Scientist: The target is the T2SS substrate NttA domain-containing protein from Gammaproteobacteria, and the binder is a nanobody. Both chains are numbered sequentially.
Target sequence: MKNIIFTTLLLASVSIQAQEVSKEQWVAGMKTALPAHFCQQAQYFRQCFNVTAIECEEVAASTTRICLNELNSQIPITLVQPRDGTMWGSKVGACAGTAYETSLIRKRIANDKCNNISNWQ
Starting nanobody sequence: QVQLVESGGGLVQAGGSLRLSCAASGSSFVVIGEGWYRQAPGKQRELVATIDIIGILTYADSVKGRFTISRDNAKNTVYLQMNSLKPEDTAVYYCRHNFVFASFPLSYWGQGTQVTVSS

In silico complex, binder last:
């Protein structure tokens, strides 16, 4: 009798209870969340570039969309949180940050604070 | 240099409450995700709760309904409200932040805060 119901039920494996998010939902959330985080007042992207909050958000939104488009085929159709959000959020954020710096290179502020990466770690 | 500073741990009686805080001090970063993990003596570290950049929450089954993770982006602080505490919740609680700084992904753990629940 004891077919191990437990082996199936390891819905306990579900005990860590991963949250699934569709790619479409995740991408839509990133288009809003990432530019907002990039452009908070204290952020490197605000403090080390000669931009207003609105300019920062416009550029960050553009680079976020570009990077989401470039990574689109690699992003899984269903993301399993928190791991997939961490991995793909890091990839999109790194891409968008690089693109932000490149597109605003002429507005970069050169001072001791901004030129020393350890001040922003 | 960024430090993750946990606070709010301590000794509490079963049924009580504690609120843990984890602040990222120093510079600001783009926060991709945050979480709380715990490790009891002799056991492996386990996930307790996470919140990602778009606001998706996850919880371990053992804490659902009792614990709530939340975040204050202006303070770069993540919280864990722990209600209806049980002796089984006794552990060192660690926060973890995943960041992107400029174009570098970074992942960092706090040093931990002890939570002890007495019966």
């Amino acid at each position: 009798m004891k077919n191990i119901i437990f082996t199936t039920l390891l819905l306990a494996s579900v005990s860590i209870q991963a949250q699934e998010v569709s790619k479409e939902q995740w991408v839509a959330g990133m288009k809003t969340a990432l530019p907002a985080h990039f452009c908070q007042q204290a952020q490197y992207f605000r403090q080390c570039f000669n931009v207003t909050a609105i300019e920062c958000e416009e550029v960050a939104a553009s680079t976020t969309r570009i990077c989401l488009n470039e990574l689109n085929s690699q992003i899984p159709i269903t993301l399993v949180q928190p791991r997939d959000g961490t991995m793909w959020g890091s990839k999109v954020g790194a891409c968008a940050g690089t693109a932000y710096e490149t597109s605003l290179i002429r507005k970069r502020i050169a001072n001791d604070k901004c030129n020393n990466i350890s001040n922003w770690q | 240099q960024v430090q993750l500073v946990e606070s709010g741990g301590g000794l509490v009686q079963a049924g009580g409450s504690l609120r843990l805080s984890c602040a990222a001090s120093g510079s600001s970063f783009v926060v991709i995700g945050e979480g709380w993990y715990r490790q009891a003596p002799g056991k492996q570290r386990e996930l307790v709760a996470t919140i990602d950049i778009i606001g998706i929450l996850t919880y371990a089954d053992s804490v659902k309904g009792r614990f709530t993770i939340s975040r204050d982006n202006a303070k770069n602080t993540v919280y864990l409200q722990m209600n209806s505490l049980k002796p089984e919740d006794t552990a060192v609680y660690y926060c973890r932040h995943n960041f992107v700084f400029a174009s570098f992904p970074l992942s960092y753990w706090g040093q931990g805060t002890q939570v002890t629940v007495s019966s």
How does the starting design sit?

Colleague: It lies mostly against target helices, with all three binding loops engaged. In CDR1, binder F29 packs on target W120 and Q121, V30 on F38, and I32 on T86 and G89. In CDR2, I53 covers L34 and H37, I54 covers W26, G29 and M30, and I56 reaches Q19, V21 and Q81. In CDR3, V100 meets S90, G93 and A94, while F101 meets I117 and W120. Poses and binding effects alike come from computation; nothing here has been measured.

Scientist: Round one pairs F29->L in CDR1 with F101->S in CDR3. Tell me if F29->L + F101->S compromises binding.

Colleague: Yes, predicted binding is compromised, so the current lead stays the starting design. Both phenylalanines pack on target W120, and the model finds no reliable placement for the variant. Losing two aromatic rings beside a tryptophan may be the reason, though the pair can't be split.

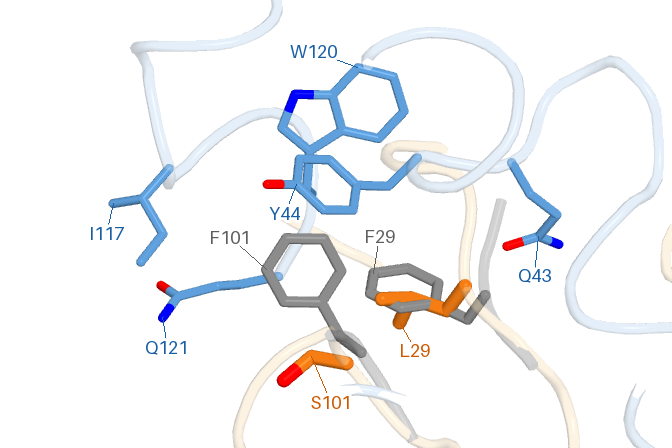
Close-up of F29->L + F101->S, with the old side chains gray, the new ones orange and target residues Q43, Y44, I117, W120 and Q121 blue. Dashes in these pictures mark polar contacts in a single prediction; a bond that most other predictions lack is treated as absent in the text.

Scientist: Next is L57->P, alone, in CDR2. Is that variant a poorer binder of the target than the current lead?

Colleague: Yes, a poorer binder, by prediction, and the lead is unchanged. L57 only grazes target Q19, so little direct contact is at stake, yet the variant's pose becomes uncertain. Proline restricts the backbone, which may disturb the loop around it.

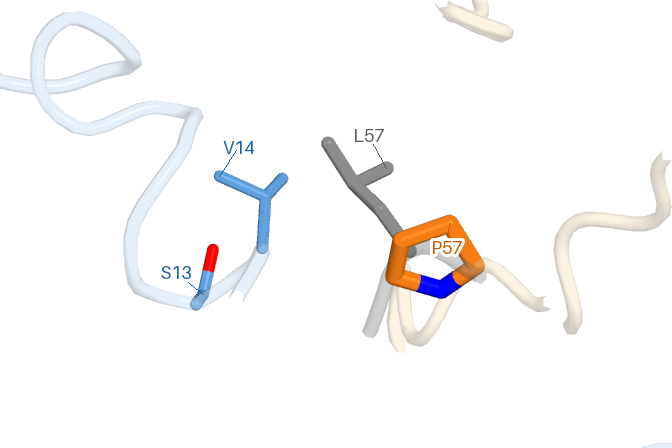
Close-up of L57->P, with target residues S13 and V14.

Scientist: Round three is V30->Y + I32->W in CDR1, plus F104->S in CDR3. Can you tell me whether binding gets worse or better?

Colleague: Much worse, most likely, so the lead holds. V30 packs on target F38, and I32 on T86 and G89; F104 has no steady target contact. The mutant has no trustworthy pose, so its new contacts can't be read. Perhaps the two larger aromatics are too bulky for these spots, but F104->S could share the blame.

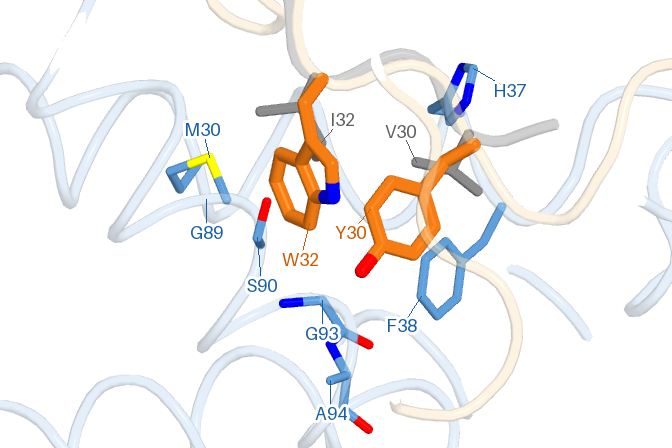
Close-up of V30->Y + I32->W, with target residues M30, H37, F38, G89, S90, G93 and A94.

Scientist: I need a binder at least as good as the current lead. Does I54->L + T58->N in CDR2, plus A102->G in CDR3, clear that bar?

Colleague: No, it is predicted to fall short, and the lead stays. I54 packs on target W26, G29 and M30, T58 packs on Q81, and A102 makes only light contact. No dependable pose emerges for the triple mutant. These are all modest swaps, and the contacts don't say which one hurts.

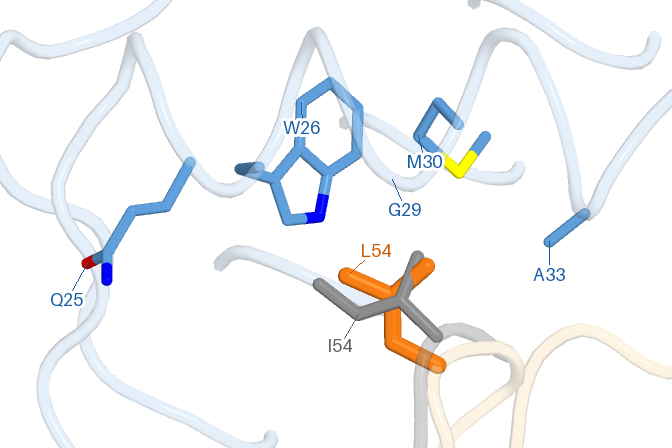
Close-up of I54->L, with target residues Q25, W26, G29, M30 and A33.

Scientist: Give a verdict on L57->P + T58->K in CDR2 with V100->W in CDR3: tighter, looser, or same binding?

Colleague: Much looser, in the model's view; the lead is kept. V100 is a compact side chain against target S90, G93 and A94, all small residues. The variant can't be placed with confidence. Tryptophan's bulk may be hard to fit there, but L57->P already does worse alone, and T58->K adds a charge near Q81.

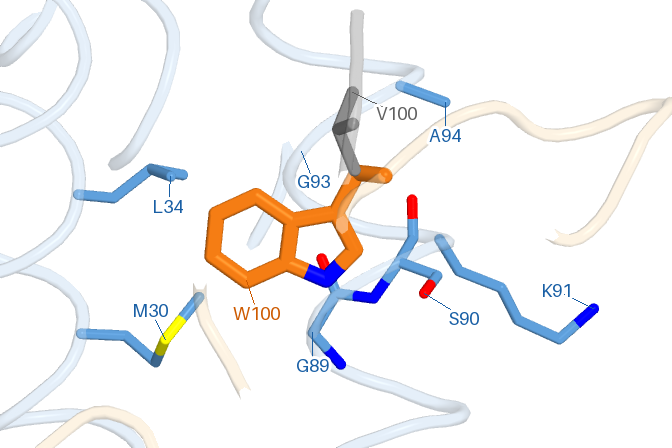
Close-up of V100->W, laid onto the earlier design's pose, with target residues M30, L34, G89, S90, K91, G93 and A94.

Scientist: Round six brings three tyrosines: S27->Y in CDR1 and V100->Y + F101->Y in CDR3. Tell me if that compromises binding.

Colleague: Yes, the prediction has binding compromised, and the lead stands. S27 packs on target W120, V100 on S90, G93 and A94, and F101 on I117 and W120. With all three changed, the placement is unclear. Tyrosine is much larger than serine or valine, so crowding is plausible, but no single mutation can be blamed.

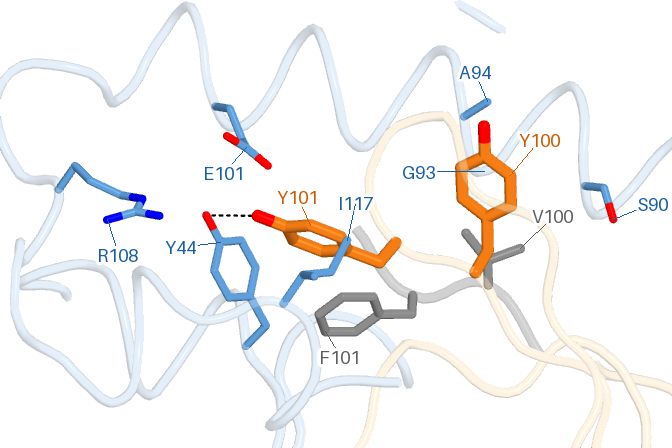
Close-up of F101->Y + V100->Y, with target residues Y44, S90, G93, A94, E101, R108 and I117.

Scientist: Now G33->E in CDR1 with L57->I in CDR2. Is this variant a poorer binder than the current lead?

Colleague: No, it is predicted to be a better binder, and it becomes the current lead. G33 has no steady target contact; E33 packs on target T86. I57 grazes Q19 just as L57 does. Elsewhere, A102 now packs on Y44 and S103 on T98, while F29 loses its packing on W120 and Q121. Glutamate supplies a side chain where glycine has none, a likely help, though the two mutations aren't separated.

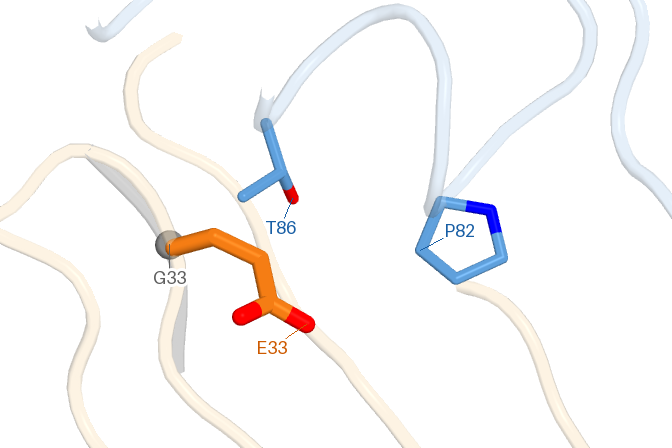
Close-up of G33->E, with target residues P82 and T86.

Scientist: On that new lead, S103->K, alone, in CDR3. Does binding get worse or better?

Colleague: Worse, most likely, so the E33/I57 design remains the lead. S103 packs on target T98, whereas K103 only brushes A94 and T98. E33 also loses its packing on T86, and A102 its packing on Y44. A long, charged lysine seems a poorer neighbor here than a small serine.

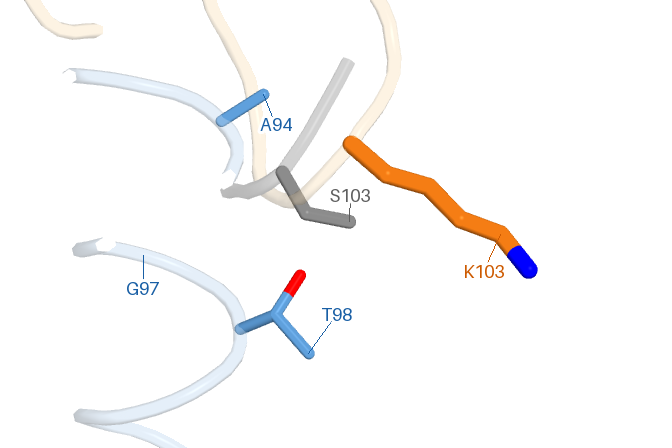
Close-up of S103->K, with target residues A94, G97 and T98.

Scientist: I still need at least the current lead's binding. Does I54->L + I57->T in CDR2, plus S103->R in CDR3, clear the bar?

Colleague: No, it comes out short in the predictions, and the lead is unchanged. L54 keeps I54's packing on target W26, G29 and M30, and T57 still grazes Q19. R103 touches A94 and T98 only weakly, where S103 packs on T98. As a large, charged residue, R103 may be the weak point, but the trio doesn't prove it.

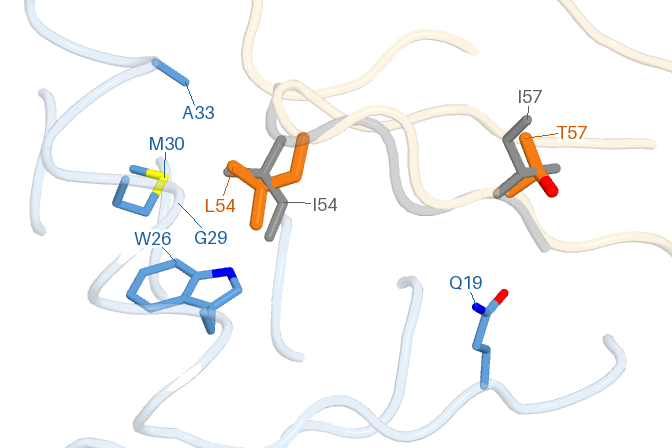
Close-up of I54->L + I57->T, with target residues Q19, W26, G29, M30 and A33.

Scientist: Give a verdict on I53->L + I54->A in CDR2 with S103->T in CDR3: tighter, looser, or same?

Colleague: Looser, as predicted, so the lead stays put. L53 keeps target A33, L34 and H37 and adds M30. A54 still reaches W26, G29 and M30, but T103 has a weaker hold on T98 than S103. Alanine is smaller than isoleucine and may cover less of that patch; the contact list alone doesn't settle it.

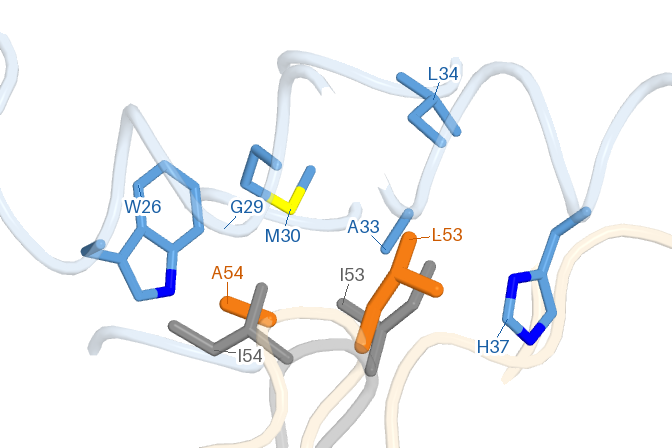
Close-up of I53->L + I54->A, with target residues W26, G29, M30, A33, L34 and H37.

Scientist: Round eleven is T50->K in CDR2 with F101->W + P105->Q in CDR3. Does it compromise binding?

Colleague: Yes, severely, by prediction, and the lead is retained. T50 packs on target P82, F101 on Y44, I117 and W120, and P105 on A94. The variant has no settled pose. Lysine puts a charge beside a proline, a plausible problem, but tryptophan and glutamine change the surface too.

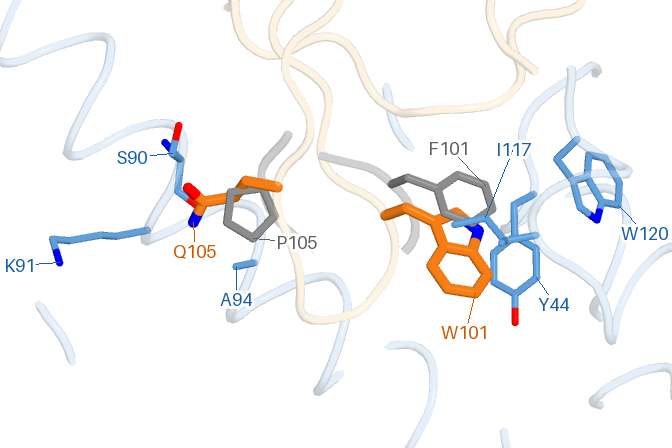
Close-up of F101->W + P105->Q, with target residues Y44, S90, K91, A94, I117 and W120.

Scientist: Then three in CDR1: G26->S + S27->T + F29->K. Is that a poorer binder than the current lead?

Colleague: Yes, a poorer one, the model expects, and the lead carries on. That's surprising locally: K29 keeps the backbone hydrogen bond to target Q43, and its side chain adds hydrogen bonds to the backbone of W120 and Q121. T27 keeps its backbone bond to Q43. But E33, A102 and S103 lose their packing on T86, Y44 and T98. Gains in one loop may not repay losses elsewhere.

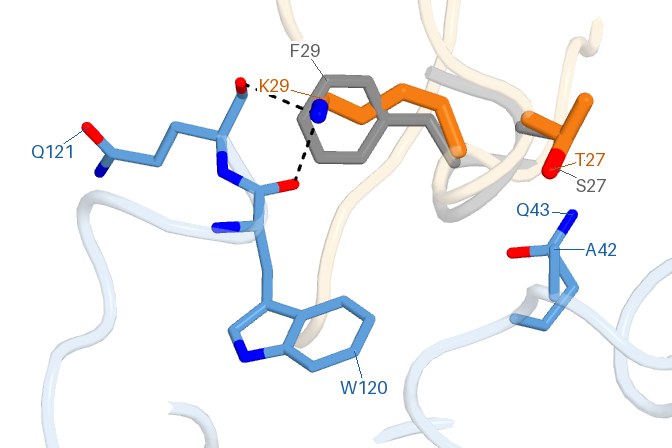
Close-up of F29->K + S27->T, with target residues A42, Q43, W120 and Q121.

Scientist: I56->F in CDR2 comes by itself. Better or worse binding?

Colleague: Better, most likely, and this is the new current lead. I56 packs on target V21 and Q81; F56 holds both and adds Q19. The larger, aromatic side chain probably covers more of this surface, and as a lone mutation it gets the credit.

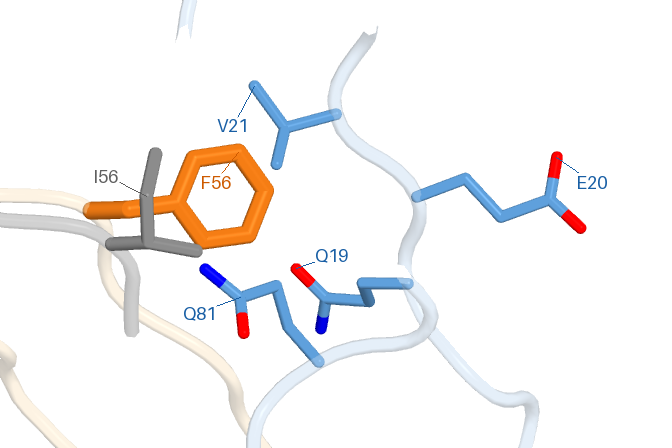
Close-up of I56->F, with target residues Q19, E20, V21 and Q81.

Scientist: With F56 in place, does I32->V in CDR1 plus V100->A + S103->T in CDR3 match the lead?

Colleague: No, it is expected to fall far short, so the F56 design stays in front. I32 packs on target T86 and G89, V100 on S90 and G93, and S103 makes light contact. The variant's pose can't be trusted. Trimming two greasy side chains at once may leave the contact underfilled.

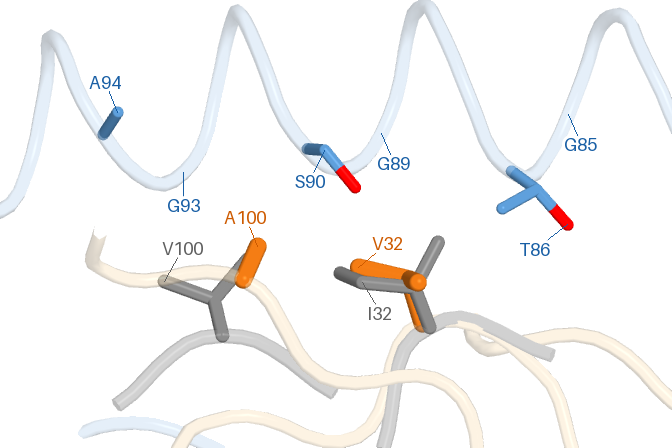
Close-up of I32->V + V100->A, with target residues G85, T86, G89, S90, G93 and A94.

Scientist: Verdict on I57->M in CDR2 plus F101->Y in CDR3: tighter, looser, or same?

Colleague: Much looser, according to the prediction; the lead holds. Y101 keeps F101's packing on target I117 but loses W120, and M57 loses the faint touch on Q19. Tyrosine's added polarity may suit this spot less, yet the drop looks bigger than these contacts explain.

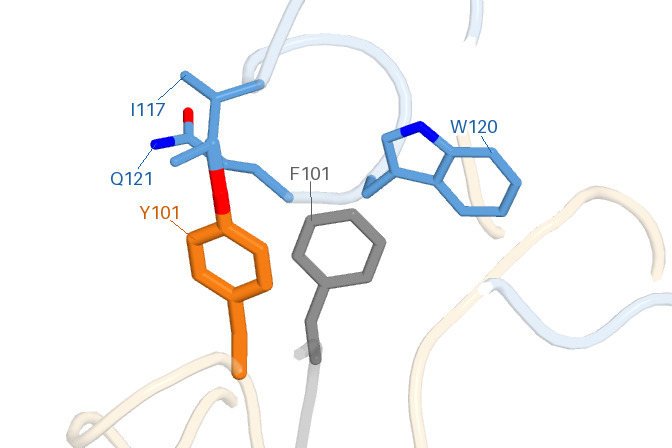
Close-up of F101->Y, with target residues I117, W120 and Q121.

Scientist: Does F29->R in CDR1 with D52->G in CDR2 compromise binding?

Colleague: Yes, the model has it weakened, with no change of lead. R29 keeps the backbone hydrogen bond to target Q43 and the packing on Q121. D52 hydrogen-bonds to Q81, and G52 has no side chain to do so. That loss is the likelier cause, though unproven.

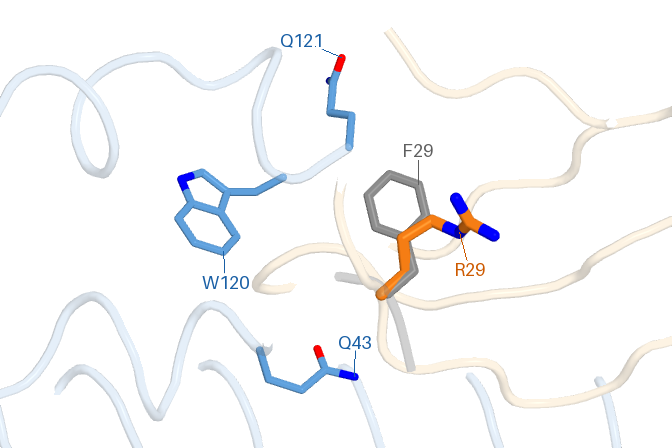
Close-up of F29->R, with target residues Q43, W120 and Q121.

Scientist: And F29->Y in CDR1 with Y59->I in CDR2: a poorer binder than the current lead?

Colleague: Yes, poorer, by prediction, and the lead remains. Y29 keeps the backbone bond to target Q43 but loses F29's packing on Q121. I59 keeps Y59's backbone bond to Q19. F101 even gains Q121, so the contacts offer no clear reason.

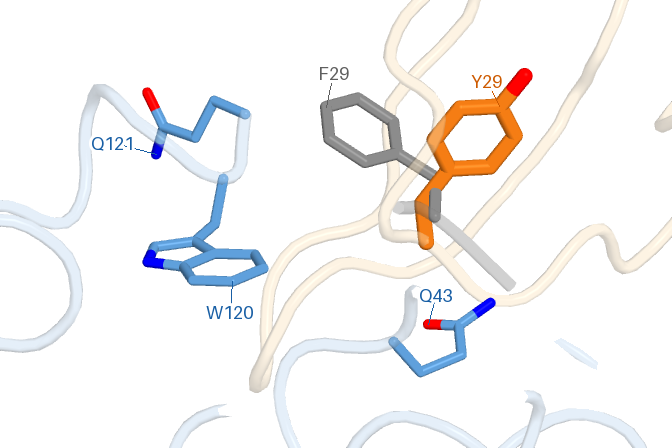
Close-up of F29->Y, with target residues Q43, W120 and Q121.

Scientist: Round eighteen is F29->W in CDR1, I54->P in CDR2 and L106->F in CDR3. Worse or better?

Colleague: Much better, most likely, and it takes over as the current lead. W29 trades F29's contacts with target Q43 and Q121 for packing on Y44, F45 and G97, a hydrogen bond to E101 and a backbone pairing with W120. P54 keeps W26, G29 and M30, and F106 newly packs on Q121. The large aromatic at 29 probably matters, but the three arrive together.

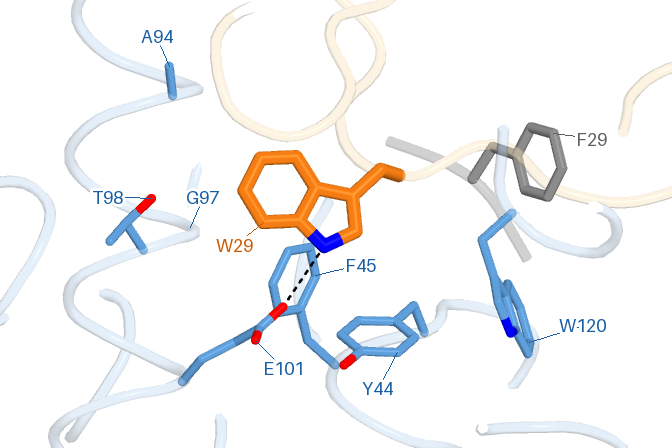
Close-up of F29->W, with the old binder laid onto the new pose and target residues Y44, F45, A94, G97, T98, E101 and W120.

Scientist: That's every mutation on my list. Which design comes out on top?

Colleague: The round-eighteen design, predicted to bind far better than the start. It carries F29->W, G33->E, I54->P, I56->F, L57->I and L106->F.
Final nanobody sequence: QVQLVESGGGLVQAGGSLRLSCAASGSSWVVIEEGWYRQAPGKQRELVATIDIPGFITYADSVKGRFTISRDNAKNTVYLQMNSLKPEDTAVYYCRHNFVFASFPFSYWGQGTQVTVSS

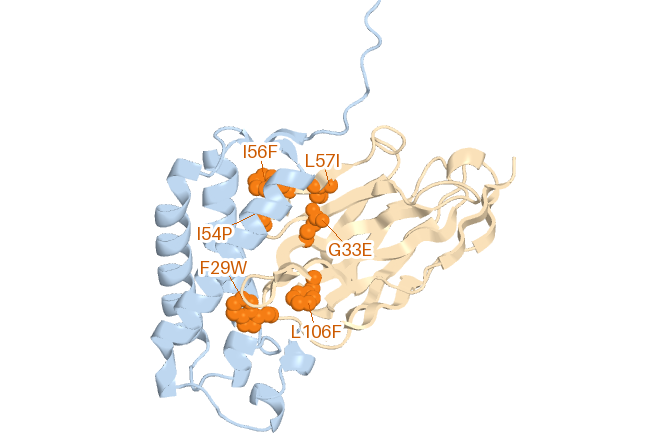
The whole final complex, with the target pale blue, the binder pale orange and the side chains that differ from the start shown as orange spheres.

Scientist: So what does this target want from a binder?

Colleague: The predictions favor a broad, mostly greasy and aromatic surface with a few polar anchors. At 29, tryptophan sits in the best design, reaching target Y44, F45, G97 and E101; leucine, lysine, arginine and tyrosine all appear in losing sets. At 56, phenylalanine is the clearest lesson, since it wins alone. Keep phenylalanine at 101, against I117 and W120: serine, tyrosine and tryptophan there all come with losses, though never alone.

Keep mid-sized greasy residues at 32 and 100, near T86, G89 and A94, as both larger and smaller swaps sit in losing sets. At 54, proline accompanies the biggest gain over W26, G29 and M30, while leucine and alanine don't do well in their combinations. For polar contacts, favor glutamate at 33 facing T86, and aspartate at 52, which bonds with W26 and Q81 in the final model.

Avoid proline at 57 and lysine at 103, both predicted to hurt alone. And don't just count contacts: K29 gains several, and its variant still ranks lower.